The antibody covers a mostly helical face of a VRR-NUC domain-containing protein from Burkholderia. One helix near the target's N-terminus and another at its C-terminus present small and aliphatic side chains, with arginines and glutamates around them.

Target sequence: MKKLSTLEHEIEDRLVLGLARAGHLCLKFISPGFPGVPDRIVLTADGRVFFIECKAPNMPLRRTQPAVLGLLRKMGHRVEVIDTFAQVEQILAEVCA

Starting Fv: VH: EVQLVQSGAEVKKPGASVKVSCKASGYTSRIPYPHWVRQAPGQGLEWMGRINIKNGKTNYAQKFQGRVTMTRDTSISTAYMELSRLRSDDTAVYYCARAMMLYWGQGTLVTVSS VL: QSVLTQPPSVSEAPRQRVTISCSGSSSNSNGDNVHWYQQLPGKAPKLLIYYEDFRPAGVSDRFSGSKSGTSASLAISGLQSEDEADYYCAATDLIRKTTVFGGGTKLTVL

In silico complex, binder last:
């Protein structure tokens, strides 16, 4: 069985590669001075924007992440927390051409 | 689970039009592109076009440009494909599909005969 | 107007491996957005492989996709009688937002 850190990396790599193949941008999202933002911002070719945090299966969010993800959702932004390849498949299905 | 249910079989005369419906159930609010694909008896799959549910914009295969119209009614989760000026070689099973064509309807047989 | 070329038929013995090729002859056939579908007699098509080599949940790992230069391939290992079907590749032009299917390949398991 693979280590959890390796599996998280593979899930994120599949997401990034699949979104790129579908013609979208899946960018690393960084906010210096504001910790807890999601790992990824997705910009689709048809103008949708949403956020994704990739985790190893059953791994908890970091200390500040639950509050920041909650704030983003309360503001009306779509935020997904994913830890399986099936969830990657669902996201790719939602944004395919 | 997402399901796509299409309208029933149709028999049409040459020169008529047909409008096939495809109703989605389950979670589909984030899946924007119904596609239409047909298959004549004993033949391969032929992509006809797609529609963006959110804004109604369409992309058609060149072969069908001018004869096909794809529309949607988001209030009832239904996509439509209308093909006009039918001829006998339009006899086929017409499929709707979504999400990289992961989800397929059951198909609608349209028979065009005199 | 793109054309995807597949062999019309392939055959192979049970428990063996077969490959089905898909090659393009136009601008939207570069292989990067190739999907593969299985169609059993009388059934709607079923997605086997998307975006060259991703396998949907529930599809056996006997099915795999690959890219070689400008062509794509579907491989089926451990052939079984229920694999007898028509197989189609499809490619999407991301600029024109159109899709084309290959002509299909009939697989016979002898």
């Amino acid at each position: 069985m693979k280590k959890l850190s390796t599996l998280e990396h593979e899930i994120e790599d599949r997401l990034v590669l699949g979104l790129a193949r579908a013609g979208h941008l899946c960018l690393k999202f960084i906010s210096p001075g504001f910790p807890g933002v999601p790992d990824r911002i997705v910009l689709t070719a048809d103008g949708r924007v949403f956020f994704i945090e990739c985790k190893a299966p059953n791994m908890p969010l970091r200390r500040t992440q639950p509050a920041v993800l909650g704030l983003l959702r309360k503001m009306g932004h779509r935020v997904e927390v994913i830890d399986t390849f099936a969830q990657v498949e669902q996201i790719l299905a939602e944004v395919c051409a | 689970e997402v399901q796509l249910v299409q309208s029933g079989a149709e028999v049409k005369k040459p020169g008529a039009s047909v409008k096939v419906s495809c109703k989605a159930s389950g979670y589909t609010s984030r899946i924007p592109y119904p596609h239409w694909v047909r298959q004549a008896p004993g033949q391969g799959l032929e992509w006809m076009g797609r529609i963006n549910i959110k804004n109604g914009k369409t992309n058609y295969a060149q072969k069908f440009q001018g004869r096909v119209t794809m529309t949607r009614d988001t209030s009832i989760s239904t996509a439509y494909m209308e093909l006009s000026r039918l001829r006998s070689d339009d006899t086929a099973v017409y499929y709707c599909a979504r999400a990289m064509m992961l989800y397929w309807g059951q198909g609608t047989l349209v028979t065009v005969s005199s | 107007q793109s054309v995807l070329t597949q062999p019309p038929s392939v055959s192979e013995a049970p428990r063996q491996r077969v490959t089905i090729s898909c090659s393009g002859s136009s601008s939207n056939s570069n292989g990067d957005n190739v999907h593969w579908y299985q169609q059993l007699p009388g059934k709607a098509p079923k997605l086997l492989i998307y975006y060259e080599d991703f396998r949907p949940a529930g599809v056996s790992d006997r099915f795999s996709g690959s890219k070689s230069g400008t062509s794509a391939s579907l491989a089926i290992s451990g052939l079984q009688s229920e694999d007898e079907a028509d197989y189609y590749c499809a490619a999407t032009d991301l600029i024109r937002k159109t899709t084309v299917f290959g002509g299909g390949t009939k697989l016979t398991v002898l």

Numbering is sequential along each chain, and antibody residues are marked VH or VL. All structures and effects described here are model-based predictions, with no experimental test behind them. VL lies across target R14 to A22 and reaches E89, while VH covers the end of the C-terminal helix and the tail out to A97. The starting Fv is the first lead.

## VH A99M

VH A99M, in CDR-H3, is predicted to impair binding. The alanine rests against target A93, whereas methionine finds no lasting contact, probably because it is too long for the space. VL N33 gains a hydrogen bond to the target R21 backbone, but the starting design remains the lead.

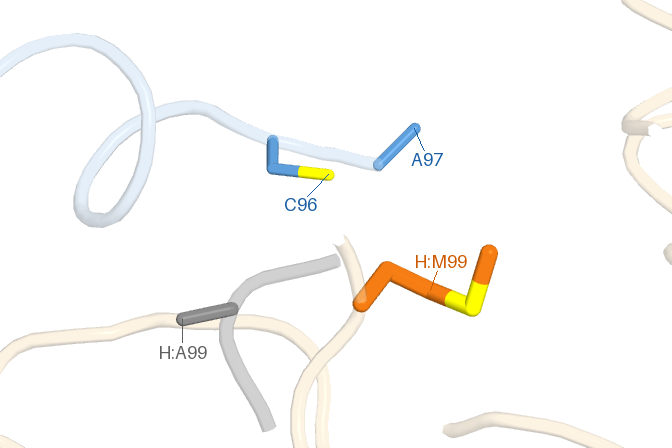
VH A99M near target C96 and A97, with the old binder laid onto the new pose: old side chain gray, new one orange, target residues blue. Each close-up shows one of several predicted models, with close polar atoms joined by dashes; the text counts only contacts that most of the models share.

## VH A99G

At the same position, VH A99G is predicted to improve binding. Glycine only grazes target A93 and C96, but VL N33 and VL R55 gain hydrogen bonds involving target R21 and R14, respectively. Removing the methyl group may let the whole Fv settle more favorably. This variant becomes the current lead.

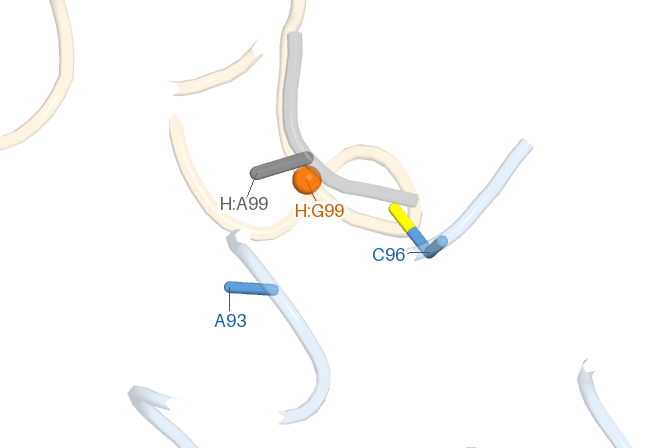
VH A99G with target A93 and C96.

## VH Y103R, VL F54N and VL L94M

Together, VH Y103R, VL F54N and VL L94M are predicted to impair binding severely. In the lead, VH Y103 hydrogen-bonds to target Q90, VL F54 lies against R14, L17 and G18, and VL L94 touches A22. The variant cannot be placed reliably on the target, and the loss cannot be assigned to any one replacement.

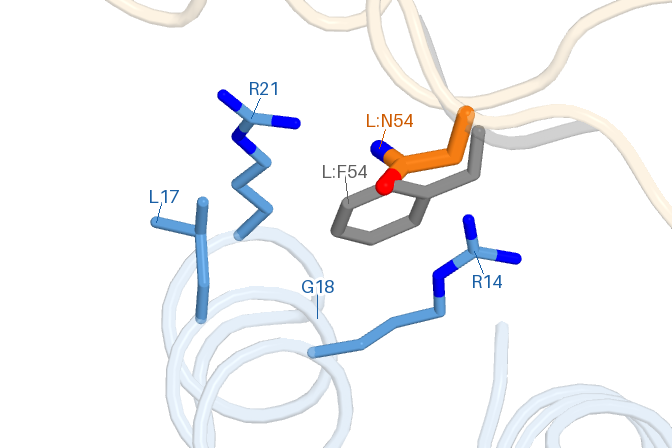
VL F54N near target R14, L17, G18 and R21, with the variant laid onto the earlier design's pose.

## VL F54E

On its own, VL F54E in CDR-L2 is predicted to impair binding greatly, and no dependable complex emerges. Nearby arginines might seem to invite a glutamate. However, target G18 has no side chain, and with L17 and the stem of R14 it offers a surface that likely suits a flat, nonpolar ring better than a carboxylate.

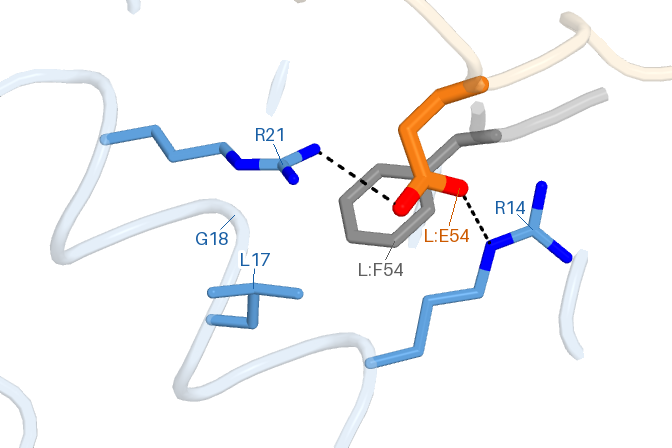
VL F54E with target R14, L17, G18 and R21.

## VL Y51R

VL Y51R is also predicted to impair binding sharply, leaving the docking uncertain. This CDR-L2 tyrosine contacts target R21, A22 and L92 and makes a backbone hydrogen bond with R21. Arginine would remove the ring and bring positive charge beside R21, and either could explain the loss.

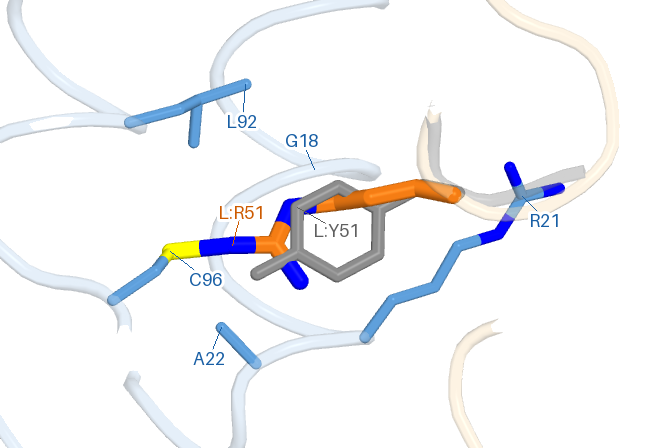
VL Y51R with target G18, R21, A22, L92 and C96.

## VH L102D and VL L94F

Pairing VH L102D with VL L94F is predicted to impair binding heavily. The leucines lie against target E89 and A22, respectively, and without them the model finds no convincing arrangement. Aspartate may be repelled by E89, or phenylalanine may crowd A22; this variant cannot separate the two.

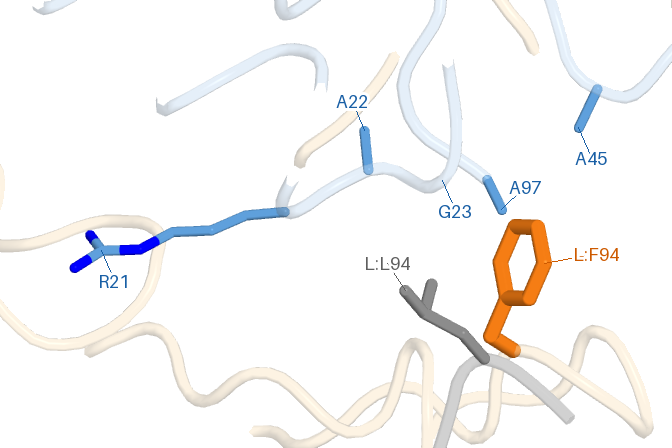
VL L94F with target R21, A22, G23, A45 and A97.

## VH G99L

VH G99L is predicted to impair binding by a wide margin. Glycine sits lightly beside target A93 and C96, while the leucine variant has no trustworthy placement. As with methionine, the likely problem is bulk where CDR-H3 approaches the helix closely.

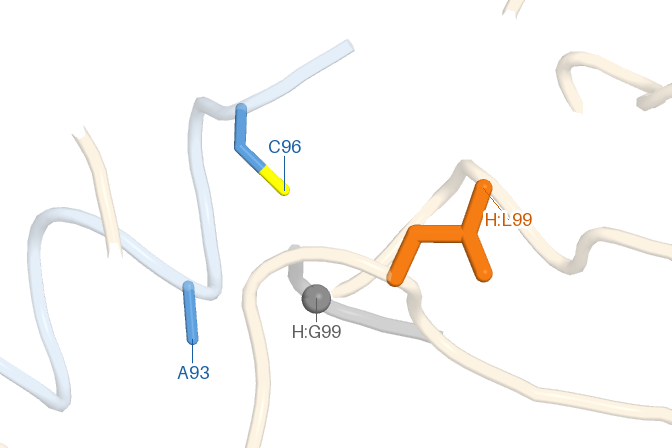
VL-paired VH G99L near target A93 and C96, with the variant laid onto the earlier design's pose.

## VL F54Q and VL P56D

With VL F54Q and VL P56D, the prediction is greatly impaired binding and an unresolved binding mode. Glutamine removes the ring from target R14, L17 and G18, and aspartate puts an acid where proline brushes target E89. Both are plausible liabilities.

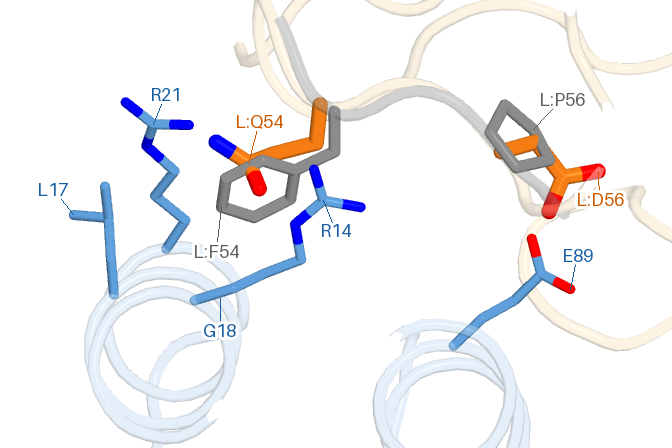
VL F54Q and VL P56D near target R14, L17, G18, R21 and E89, with the variant laid onto the earlier design's pose.

## VH Y27H, VL F54Y and VL R55W

The combination of VH Y27H, VL F54Y and VL R55W is predicted to impair binding severely. It alters the VH Y27 contact with target Q90, the ring over G18, and the residue making a backbone hydrogen bond with R14. Although VL position 54 stays aromatic, the complex is too uncertain to show what goes wrong.

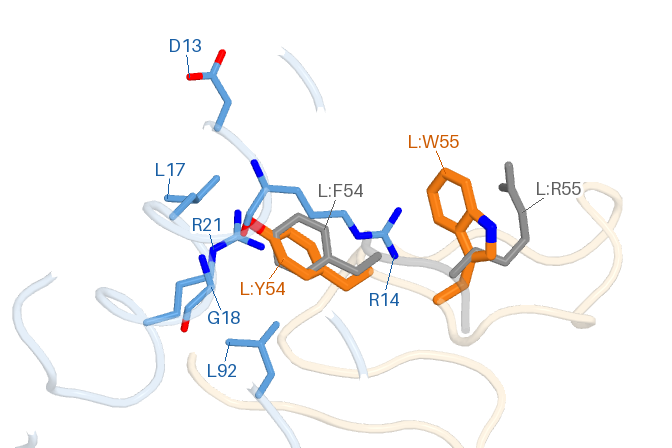
VL F54Y and VL R55W with target D13, R14, L17, G18, R21 and L92.

## VH I31T

VH I31T, in CDR-H1, is predicted to leave binding essentially unchanged. Isoleucine contacts target A93 and E94, whereas threonine keeps only A93, and VL L94 loses touch with A22. The position seems to tolerate a smaller, more polar branched residue. The lead retains isoleucine.

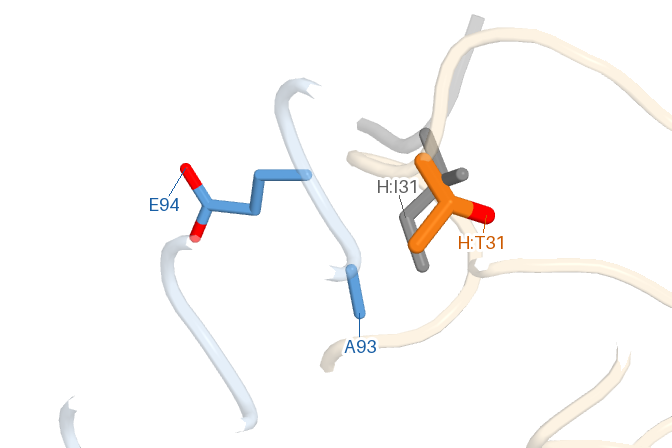
VH I31T with target A93 and E94.

## VL P56A

VL P56A is predicted to improve binding and joins the current lead. Proline and alanine both just brush target E89, so the contacts do not explain the gain. Releasing proline's backbone constraint may help CDR-L2 adjust.

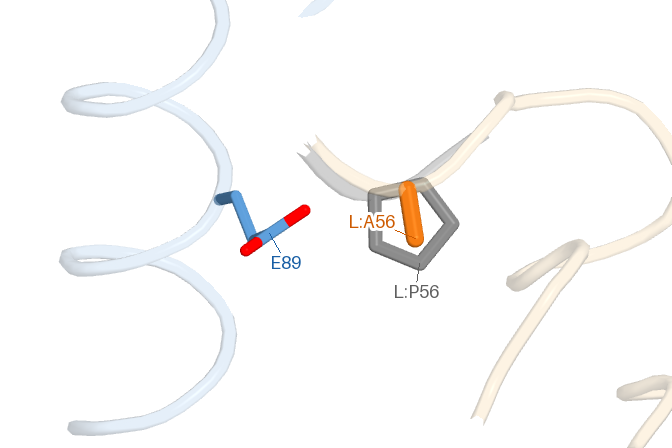
VL P56A with target E89.

## VH P32I and VH G99Y

Introducing VH P32I with VH G99Y is predicted to impair binding drastically. The proline lightly touches target E94 and the glycine A93 and C96; the variant yields no credible complex. Tyrosine fits the pattern of crowding at VH position 99, though the CDR-H1 change may contribute.

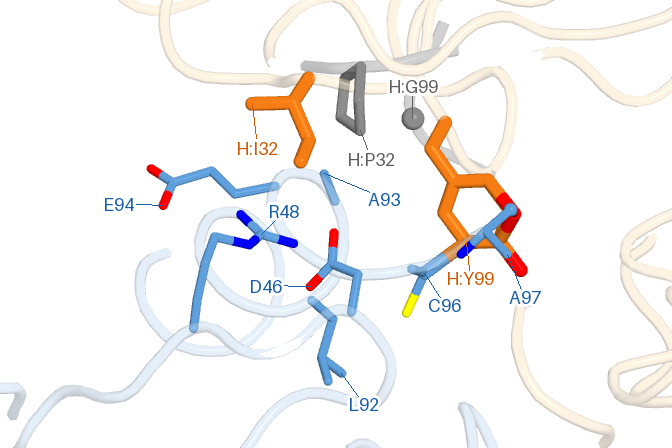
VH G99Y and VH P32I with target D46, R48, L92, A93, E94, C96 and A97.

## VL F54I and VL A56L

VL F54I plus VL A56L is predicted to impair binding strongly. Isoleucine keeps target R14 and L17 but loses G18. Leucine presses more fully against target E89, while VH L102 loses its contact there. Hydrophobicity alone may not substitute for the ring's shape, or the new leucine may intrude on its neighbors.

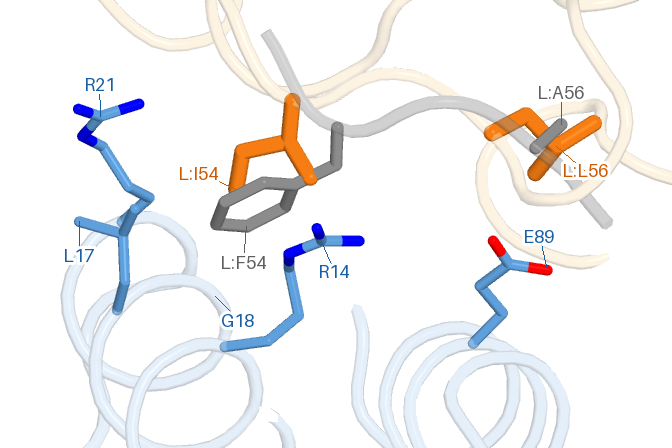
VL F54I and VL A56L with target R14, L17, G18, R21 and E89.

## VH L102F and VL F54Y

VH L102F together with VL F54Y is predicted to impair binding greatly. The new phenylalanine still meets target E89. The tyrosine hydrogen-bonds to the backbone of target R14 and G18 and reaches L92, but gives up L17. Other hydrogen bonds appear, while that between VL R55 and target R14 disappears. The added bonds may not repay the shifted packing, though neither replacement is isolated.

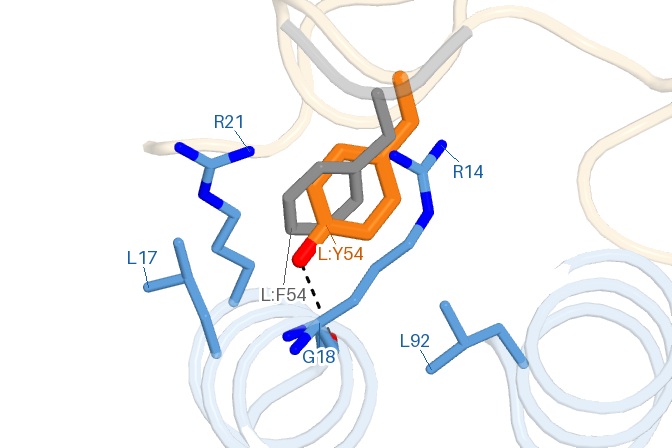
VL F54Y with target R14, L17, G18, R21 and L92.

## VH T28A, VH Y33I and VH I53T

As a group, VH T28A, VH Y33I and VH I53T are predicted to improve binding, and all pass into the current lead. VH positions 28 and 53 make no persistent target contact before or after. At VH position 33, isoleucine only skims target C96 and A97, where tyrosine rested more fully, and VL Y51 picks up contact with L92. Less bulk beside the tail may help, but the credit cannot be divided.

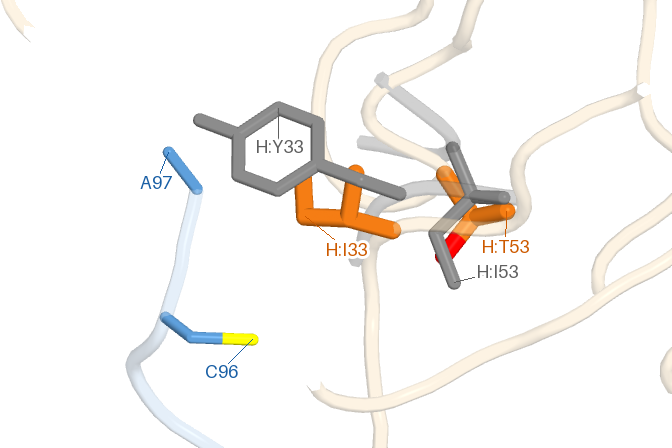
VH Y33I and VH I53T with target C96 and A97.

## VL Y50Q

The framework replacement VL Y50Q is predicted to impair binding. Tyrosine hydrogen-bonds to target R14 and lies against E89, spanning both helices. Glutamine merely grazes E89 and L92, and the VL R55 bond to R14 is lost too. VL N33 and VL F54 gain contacts, apparently too little to compensate, so tyrosine stays.

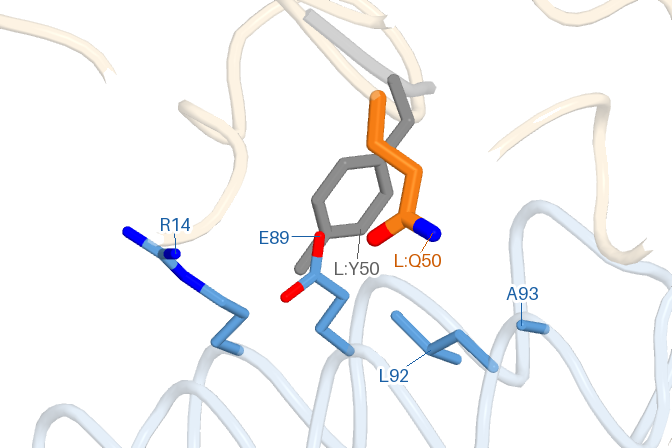
VL Y50Q with target R14, E89, L92 and A93.

## VL D32M and VL E52Q

VL D32M with VL E52Q is predicted to improve binding, and both are kept. VL position 32 has no stable target contact either way, and glutamine trades a salt bridge with target R21 for a light touch. VH R30 gains packing against target E94, while VH Y27 and VL Y50 lose hydrogen bonds. These contacts do not readily explain the gain; removing acids near VL D53, which still pairs with R21, might ease repulsion within the antibody.

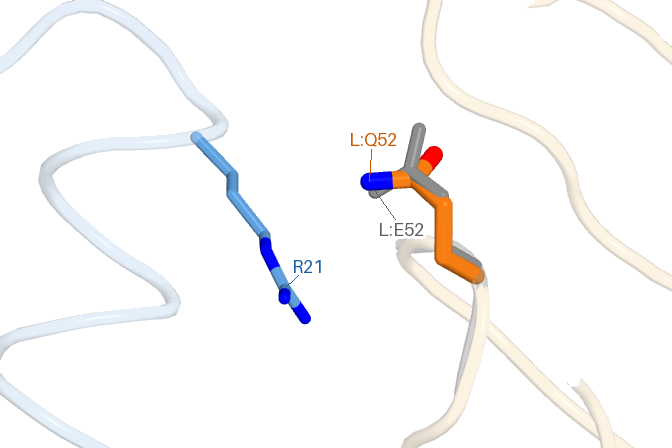
VL E52Q with target R21.

## The resulting design

The best design carries VH T28A, Y33I, I53T and A99G with VL D32M, E52Q and P56A. It is predicted to bind far better than the starting Fv, and its interface is modelled with confidence.

Final Fv: VH: EVQLVQSGAEVKKPGASVKVSCKASGYASRIPIPHWVRQAPGQGLEWMGRINTKNGKTNYAQKFQGRVTMTRDTSISTAYMELSRLRSDDTAVYYCARGMMLYWGQGTLVTVSS VL: QSVLTQPPSVSEAPRQRVTISCSGSSSNSNGMNVHWYQQLPGKAPKLLIYYQDFRAAGVSDRFSGSKSGTSASLAISGLQSEDEADYYCAATDLIRKTTVFGGGTKLTVL

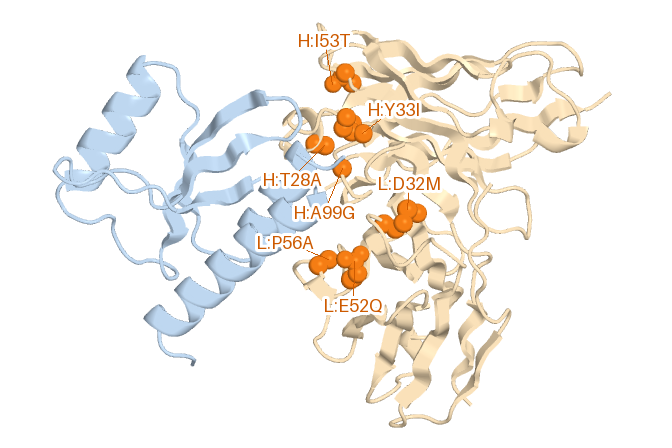
The final complex, with the target pale blue, the binder pale orange and side chains that differ from the start as orange spheres.

On the N-terminal helix, the predictions favor aromatic rings: VL F54 over target R14, L17 and G18, and VL Y51 against R21, A22 and L92. Every variant replacing either fares much worse, although only F54E and Y51R are tried alone. VL Y50 is likewise preferred to glutamine beside target E89. Target R21 keeps an acidic partner in VL D53, while the salt bridge from VL position 52 appears dispensable.

Along the C-terminal helix, the favored design places aliphatic VH M100 against target L92, A93 and C96, and VH L102 against E89. VH Y103 hydrogen-bonds to Q90, and basic VH R30 pairs with E80 and E94. These are features of the modelled complex, without individual tests of their importance.

The predictions also favor glycine at VH position 99 and alanine over proline at VL position 56. They argue against bulk at VH position 99, against charges in place of the CDR-L2 rings, and against assuming that extra hydrogen bonds make up for disturbed packing.